Side-chain swaps in a minibinder against an EamA domain-containing protein

The target is an EamA domain-containing protein from a viral metagenome, possibly a single domain of it: MSYQDIGALIVTEIIGDFGFQKFANHGGLTSFFVGTSGYIGVVYFLIRSLQGSQILLVNAVWDGLSALIETLAAMIILGEYFDDPWKYLGIALIIAGLFFLKIPMKPQREFKFPRLF

The starting design is an 84-residue minibinder: DEKKELEEELKDFKLNAKKFKIQNTITAIINLLIIIYLIKNATPSTEKQAIATILILIGKQIAKDINFFFYTKDVEEHEEEVNQ

This is the structural model for those sequences.
Amino acid sequence: MSYQDIGALIVTEIIGDFGFQKFANHGGLTSFFVGTSGYIGVVYFLIRSLQGSQILLVNAVWDGLSALIETLAAMIILGEYFDDPWKYLGIALIIAGLFFLKIPMKPQREFKFPRLF
Amino acid sequence: DEKKELEEELKDFKLNAKKFKIQNTITAIINLLIIIYLIKNATPSTEKQAIATILILIGKQIAKDINFFFYTKDVEEHEEEVNQ
Repeated sequence: MSYQDIGALIVTEIIGDFGFQKFANHGGLTSFFVGTSGYIGVVYFLIRSLQGSQILLVNAVWDGLSALIETLAAMIILGEYFDDPWKYLGIALIIAGLFFLKIPMKPQREFKFPRLF
Repeated sequence: DEKKELEEELKDFKLNAKKFKIQNTITAIINLLIIIYLIKNATPSTEKQAIATILILIGKQIAKDINFFFYTKDVEEHEEEVNQ
């Protein structure tokens, strides 16, 4: 698993979330396709990250980063500030959990798309 | 000697697939409960955000299922290598 794959995973997820949020607010087939295209990218970079890593570890990292980013995006986009310190404790625990996952990075080999058939 | 190493790798892949299937099932149940909560508690003022959240949760679950599908194809490829 490389930081480049993780970064690309996060970017494609943000695009997907934005597209679906825009679809929910304004409708439109274009917004739905933007959301879907973002999540296709998420799948691509998840598969790419799986090469050289365990499936449990890859998905745990993705779940944690996704939760963190969605929480931070909600705070920024909606202008909501949590007055409840328990919510900030939750954010800190997500960050700590990601830190404790400390992934043994193996040299990434050339990407080979898995056989469908 | 190389064949024995492949057999051990295949064993690890099968164990990880079983562990992930359990984890993904638990996550799917939690997501379903969240979706039900959002549907029951949606008001006209929160309806758009609830729709967006439901779509995002569905998208993430589909991505996890597709990732697991490709992982099981990798296991099948390793199993073929061991049996050849």

The site is mostly helical. Target Phe20, Phe23, Phe32 and Tyr39 offer aromatic surface, while Val43, Leu46, Ile47, Leu50, Ile55 and Leu56 offer aliphatic surface. The target also presents acidic Glu13, Asp17, Asp63 and Glu70, polar Gln21, Gln54 and Asn59, and loop residues including Arg109, Pro114, Arg115 and Leu116.

All structures and binding outcomes described here are computed rather than measured. Every swap is in the binder, and each variant is compared with the baseline, the best design up to that point.

1. Gln49→Glu, in helix 2, ranks worse than the starting design. The swap turns a neutral amide into an acid of similar size. Neither design is placed reliably on the target, so contacts cannot explain the result.

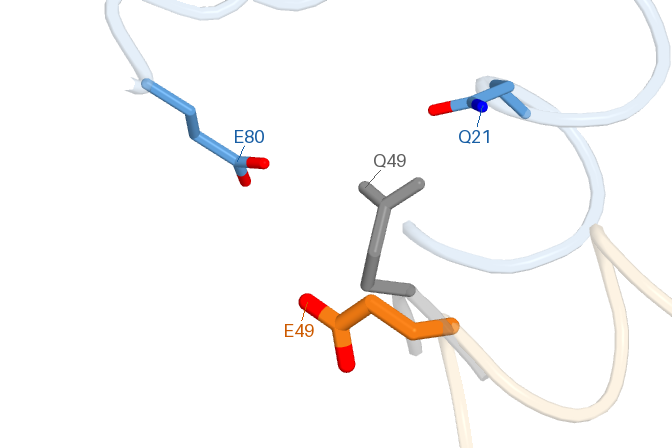
Gln49→Glu, with the old side chain in gray, the new one in orange, and target Gln21 and Glu80 in blue. Here and below, any dashes link polar atoms that lie close in one sampled model; the text counts only contacts that most of the models share.

2. Ile66→Tyr, in helix 2, is predicted to be deleterious. A branched aliphatic side chain gives way to a larger ring with a hydroxyl, and the binding mode remains unresolved.

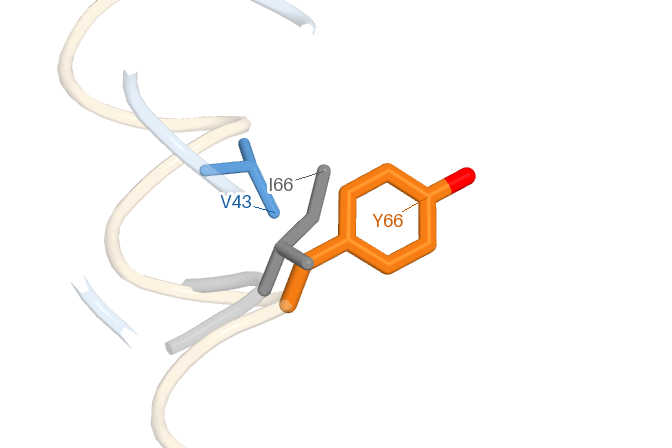
Ile66→Tyr, shown with target Val43.

3. With Phe20→Lys, in helix 1, predicted affinity falls. The binder exchanges an aromatic surface for a flexible cation, but its placement is too uncertain to identify any lost contact.

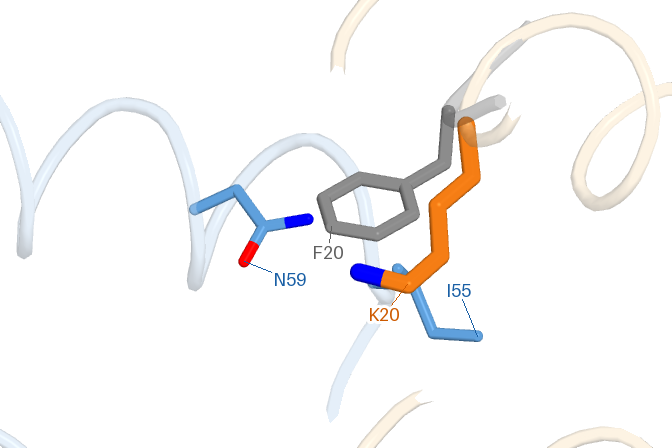
Phe20→Lys with target Ile55 and Asn59, the old binder superimposed on the new pose.

4. Lys64→Ala, in helix 2, is inferior by the score. Alanine suits a helix but lacks the charge and reach of lysine. There is no dependable model of the complex to show which loss matters.

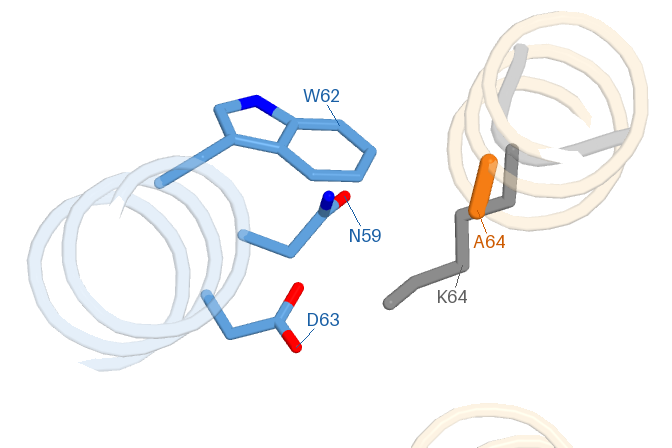
Lys64→Ala, shown with target Asn59, Trp62 and Asp63.

5. Gly59→Gln, in helix 2, is predicted to be neutral and is not kept. Adding a polar side chain where there was none leaves the binder's placement unsettled.

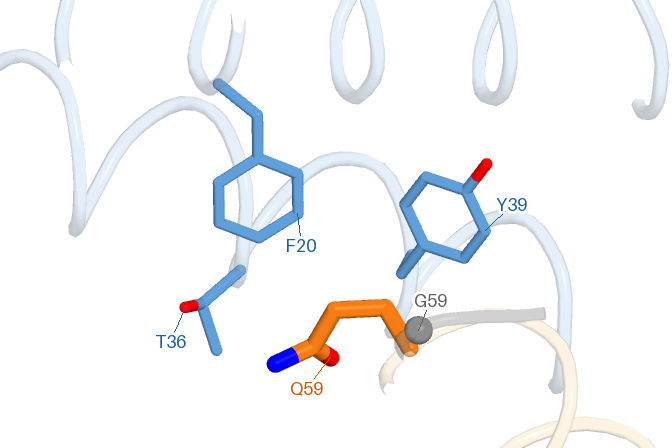
Gly59→Gln, with target Phe20, Thr36 and Tyr39.

6. For Lys48→Glu, in helix 2, the predicted effect is negative. The swap reverses a charge, again without contacts that can be trusted. The starting design is still the baseline.

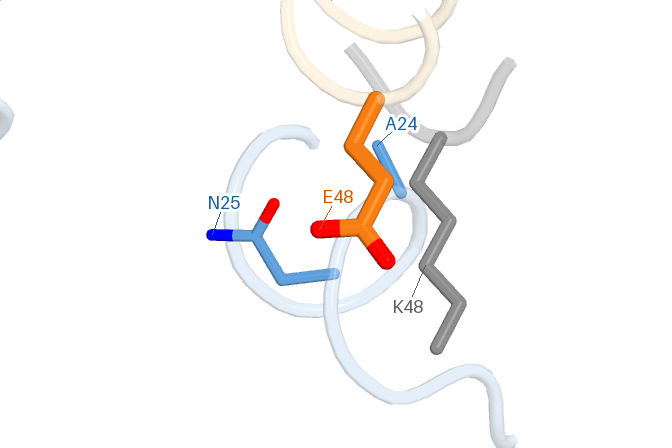
Lys48→Glu, shown with target Ala24 and Asn25.

7. Phe13→Met, in helix 1, ranks better and becomes the baseline. The binder now adopts a well-defined position, yet Met13 makes no persistent contact with the target. The benefit may be indirect, perhaps through the way a slimmer, more flexible side chain fits within the binder.

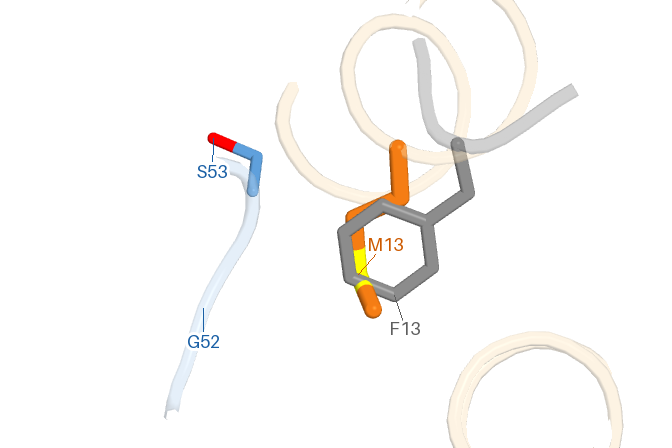
Phe13→Met, with target Gly52 and Ser53.

8. Gln49→Pro and Lys64→Arg, both in helix 2, together rank far worse. In the baseline, Gln49 hydrogen-bonds to target Gln21, and Lys64 lies against target Trp62 while forming a salt bridge with Asp63. The variant loses its defined placement. Proline may disturb the helix, and arginine changes the shape of the charged group, but their effects cannot be separated.

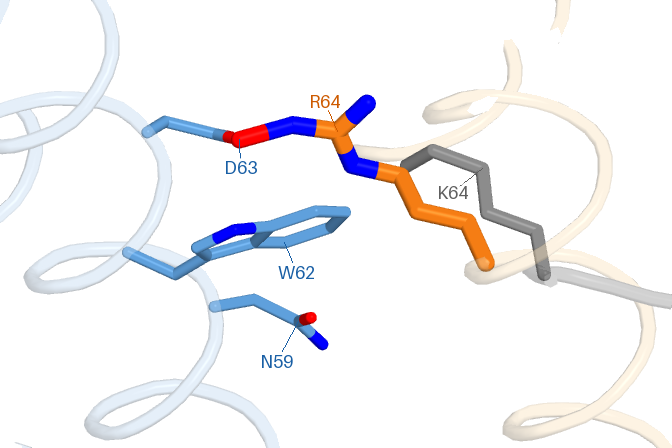
Lys64→Arg, with target Asn59, Trp62 and Asp63.

9. Phe20→His with Gln23→Val, both in helix 1, is predicted to be strongly deleterious. In the baseline, binder Phe20 rests on target Ile55, Leu56 and Asn59, while Gln23 only grazes target Leu56. The variant cannot be positioned reliably. A smaller, more polar ring may suit this largely hydrophobic patch less well, although valine's low helix propensity could also contribute.

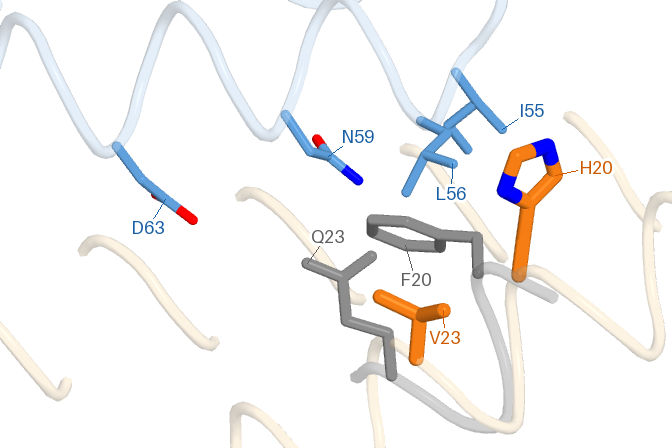
Phe20→His and Gln23→Val, with target Ile55, Leu56, Asn59 and Asp63.

10. With Gly59→Phe, predicted affinity rises, and the swap is carried forward. Glycine scarcely reaches target Tyr39, whereas the new ring nestles among target Phe20, Phe32, Thr36 and Tyr39. Binder Asn16 also gains contact with target Leu56. Since glutamine makes no difference in variant 5, albeit on an earlier baseline, the gain probably reflects aromatic, hydrophobic packing more than added bulk alone.

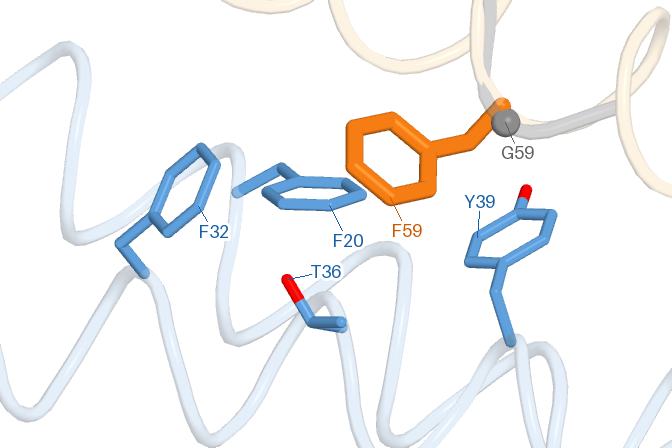
Gly59→Phe, with target Phe20, Phe32, Thr36 and Tyr39.

11. Lys64→Gln is far inferior by the score. Glutamine still leans on target Trp62, but a hydrogen bond replaces the salt bridge to target Asp63. Binder Asn16 and Asn67 also lose their packing against target Leu56 and Leu46, respectively. Taken with the alanine in variant 4, this suggests that the positive charge matters.

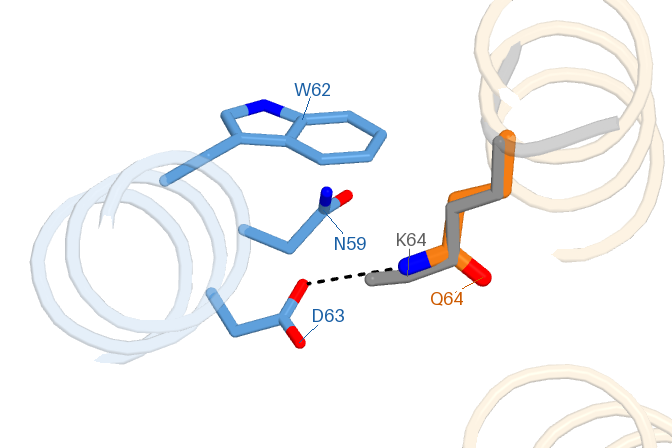
Lys64→Gln, shown with target Asn59, Trp62 and Asp63.

12. For Asn16→Phe, in helix 1, the predicted effect is strongly negative. Asparagine hydrogen-bonds to target Gln54 and sits against Leu56, whereas the variant has no clear binding mode. The ring cannot supply that hydrogen bond and may be too large for the space.

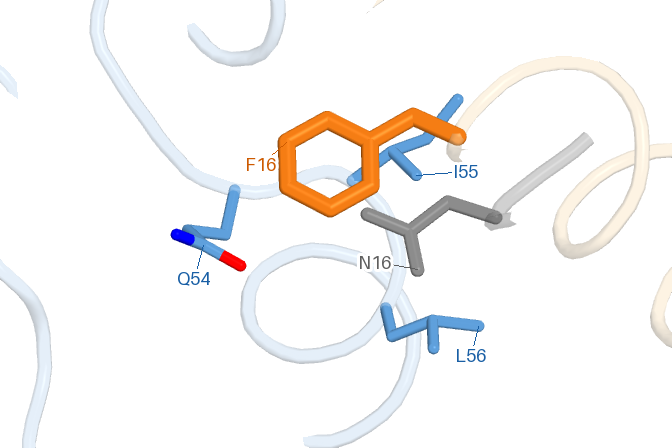
Asn16→Phe, with target Gln54, Ile55 and Leu56.

13. Asp74→Leu, in helix 2, is superior by the score and joins the baseline. Aspartate has no lasting partner on the target, while leucine meets target Leu50. Matching one nonpolar side chain to another apparently outweighs the loss of a salt bridge between binder Lys60 and target Glu13.

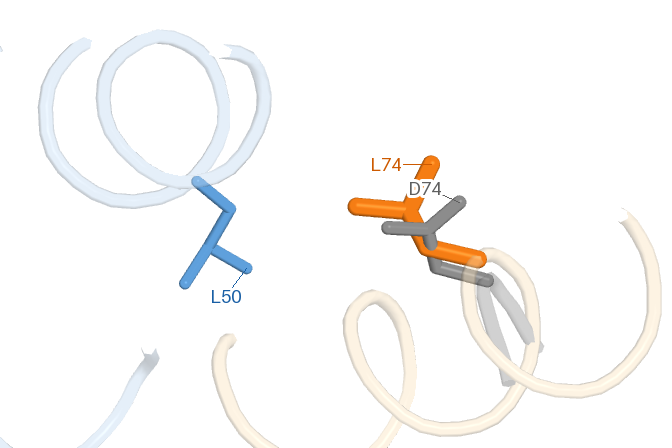
Asp74→Leu, shown with target Leu50.

14. Lys19→Ile in helix 1 and Asn67→Gln in helix 2 are together predicted to be beneficial, and both are kept. Isoleucine preserves lysine's contact with target Leu56 using a wholly nonpolar side chain. Glutamine, one methylene longer than asparagine, retains packing against target Leu46 and Leu50, reaches Ile55, and hydrogen-bonds to Asn59 and the Leu46 backbone. Binder Lys60 regains its salt bridge to target Glu13 but loses a hydrogen bond to Ser66. The contacts change most at position 67, but neither swap is tested alone.

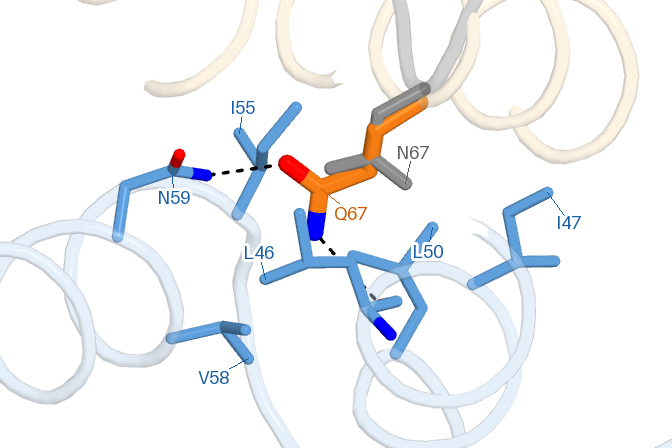
Asn67→Gln, with target Leu46, Ile47, Leu50, Ile55, Val58 and Asn59.

15. Phe20→Tyr, combined with His78→Gln in helix 2, ranks about the same, so the baseline stands. Tyrosine keeps the ring contacts with target Ile55, Leu56 and Asn59 and adds a hydrogen bond to Asn59. Binder position 78 loses a marginal contact with target Arg109, and Lys60 recovers its bond to target Ser66. The extra hydrogen bonds bring no evident net gain, perhaps because they replace bonds to water.

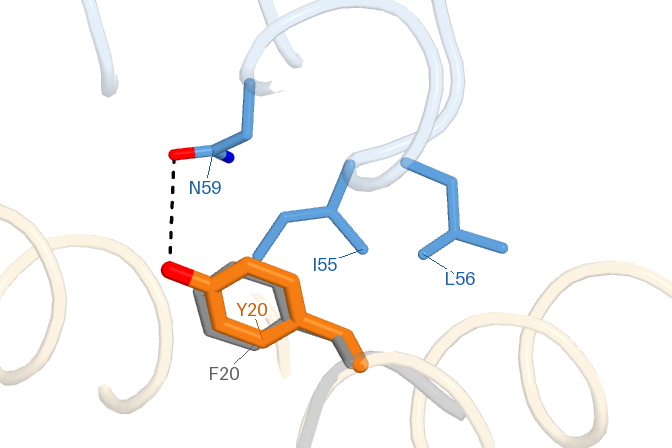
Phe20→Tyr, with target Ile55, Leu56 and Asn59.

16. Asp12→Tyr, in helix 1, leaves predicted affinity essentially unchanged and is not adopted. Tyrosine lies against target Gln54, which aspartate only brushes. Covering this polar loop residue seems to be worth little.

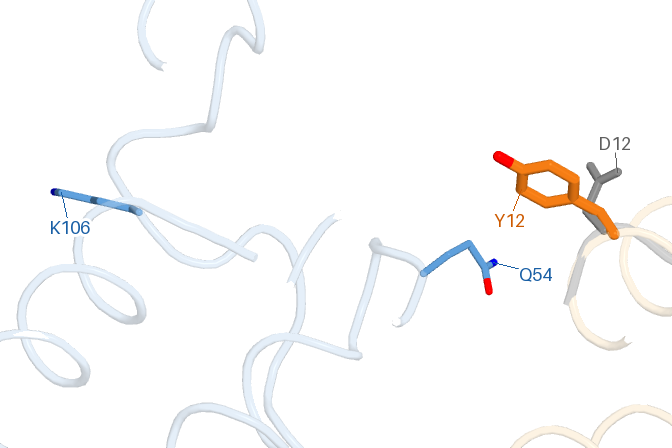
Asp12→Tyr, shown with target Gln54 and Lys106.

17. Ala52→Lys and Glu80→Asp, both in helix 2, are jointly predicted to be neutral, and neither is retained. Lysine contacts target Gln21 as alanine does, while the shorter acid at position 80 gives up the salt bridge to target Arg115. Binder Lys60 gains a hydrogen bond to target Ser66, and binder Ile56 loses its packing against target Phe20. These changes may be minor or may cancel.

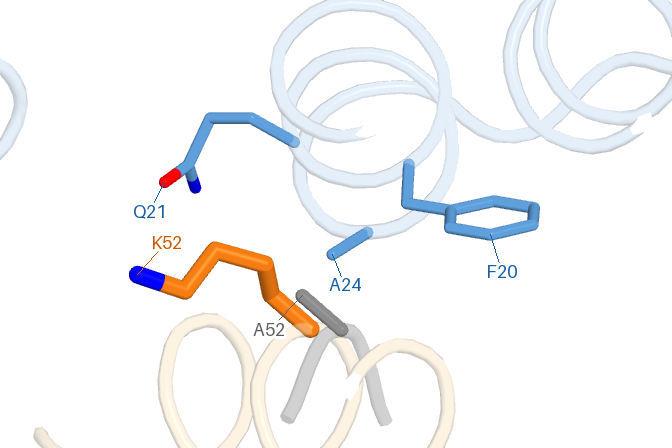
Ala52→Lys, with target Phe20, Gln21 and Ala24.

18. With Phe59→Val and Phe70→Leu, both in helix 2, predicted affinity falls sharply. Val59 still touches target Phe20 and Tyr39 but no longer reaches Phe32 or Thr36. Leu70 keeps target Ile47 and Pro114 but loses Leu116. Both replacements are hydrophobic, so ring size and shape probably matter, though the loss cannot be assigned to either position alone.

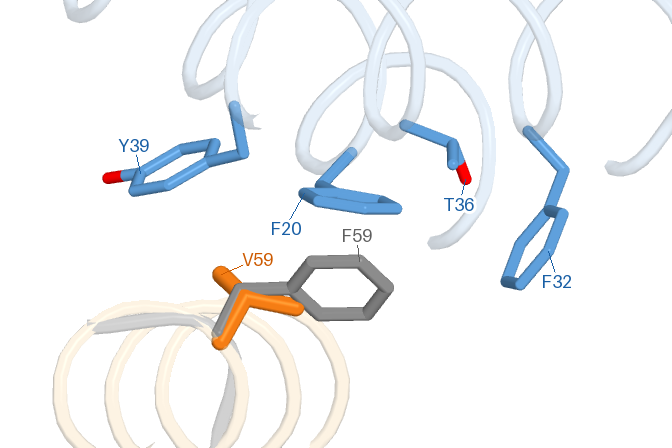
Phe59→Val, with target Phe20, Phe32, Thr36 and Tyr39.

19. Phe20→Lys with Ala52→Gly ranks worse. Lysine meets the same target residues as the ring, Ile55, Leu56 and Asn59. Glycine trades alanine's packing against target Gln21 for glancing contacts with target Phe20, Gln21 and Ala24. Binder Asn16 and Phe68 lose packing against target Gln54 and Ile55, respectively, and binder Gln49 loses its hydrogen bond to target Gln21. Variant 3 suggests that lysine is a poor substitute for the ring, and glycine may also loosen helix 2.

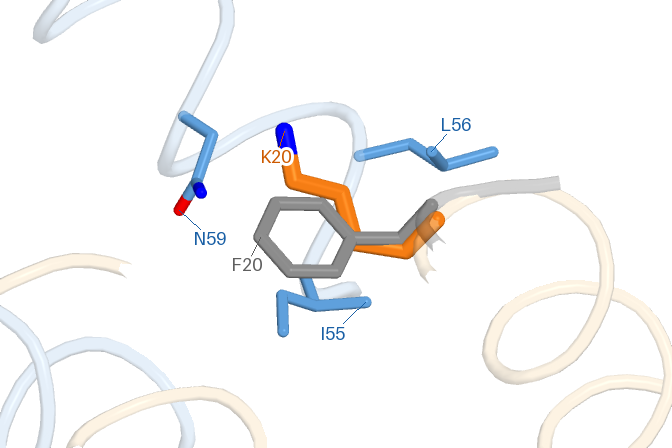
Phe20→Lys, shown with target Ile55, Leu56 and Asn59.

The best design overall is variant 14, which carries Phe13→Met, Lys19→Ile, Gly59→Phe, Asn67→Gln and Asp74→Leu. It ranks far better than the starting design, and its interface is predicted with confidence.

Its sequence is: DEKKELEEELKDMKLNAKIFKIQNTITAIINLLIIIYLIKNATPSTEKQAIATILILIFKQIAKDIQFFFYTKLVEEHEEEVNQ

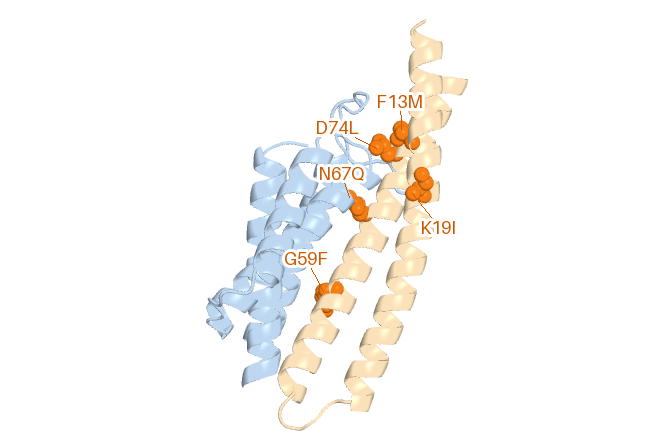
The whole final complex, with the target in pale blue, the binder in pale orange, and side chains that differ from the start as orange spheres.

The predictions favor a binder whose helix 2 carries most of the interface with large nonpolar side chains. Phe59 fits the target's aromatic cluster, and Phe70 spans target Ile47, Pro114 and Leu116. Leucine is preferred to aspartate at binder position 74, although its contact with target Leu50 is not evident in the final model. On helix 1, the target's Gln54 to Asn59 stretch is served by a small amide at 16, isoleucine at 19 and phenylalanine at 20, where tyrosine also appears tolerated. Methionine is favored over phenylalanine at 13 without a steady target contact.

Among polar groups, the predictions favor Lys64 opposite target Asp63, Gln49 beside target Gln21, and Lys48 by target Ala24 and Asn25. Gln67, favored jointly with Ile19, combines packing with hydrogen bonds, and Lys60, never varied, pairs with target Glu13 and Glu70. The changes to avoid are acids at 48 or 49, loss of the charge at 64, lysine at 20, and bulky rings at 16 or 66. On the weaker evidence of paired swaps, the predictions also disfavor proline at 49, glycine at 52, histidine at 20, and smaller side chains in place of the rings at 59 and 70.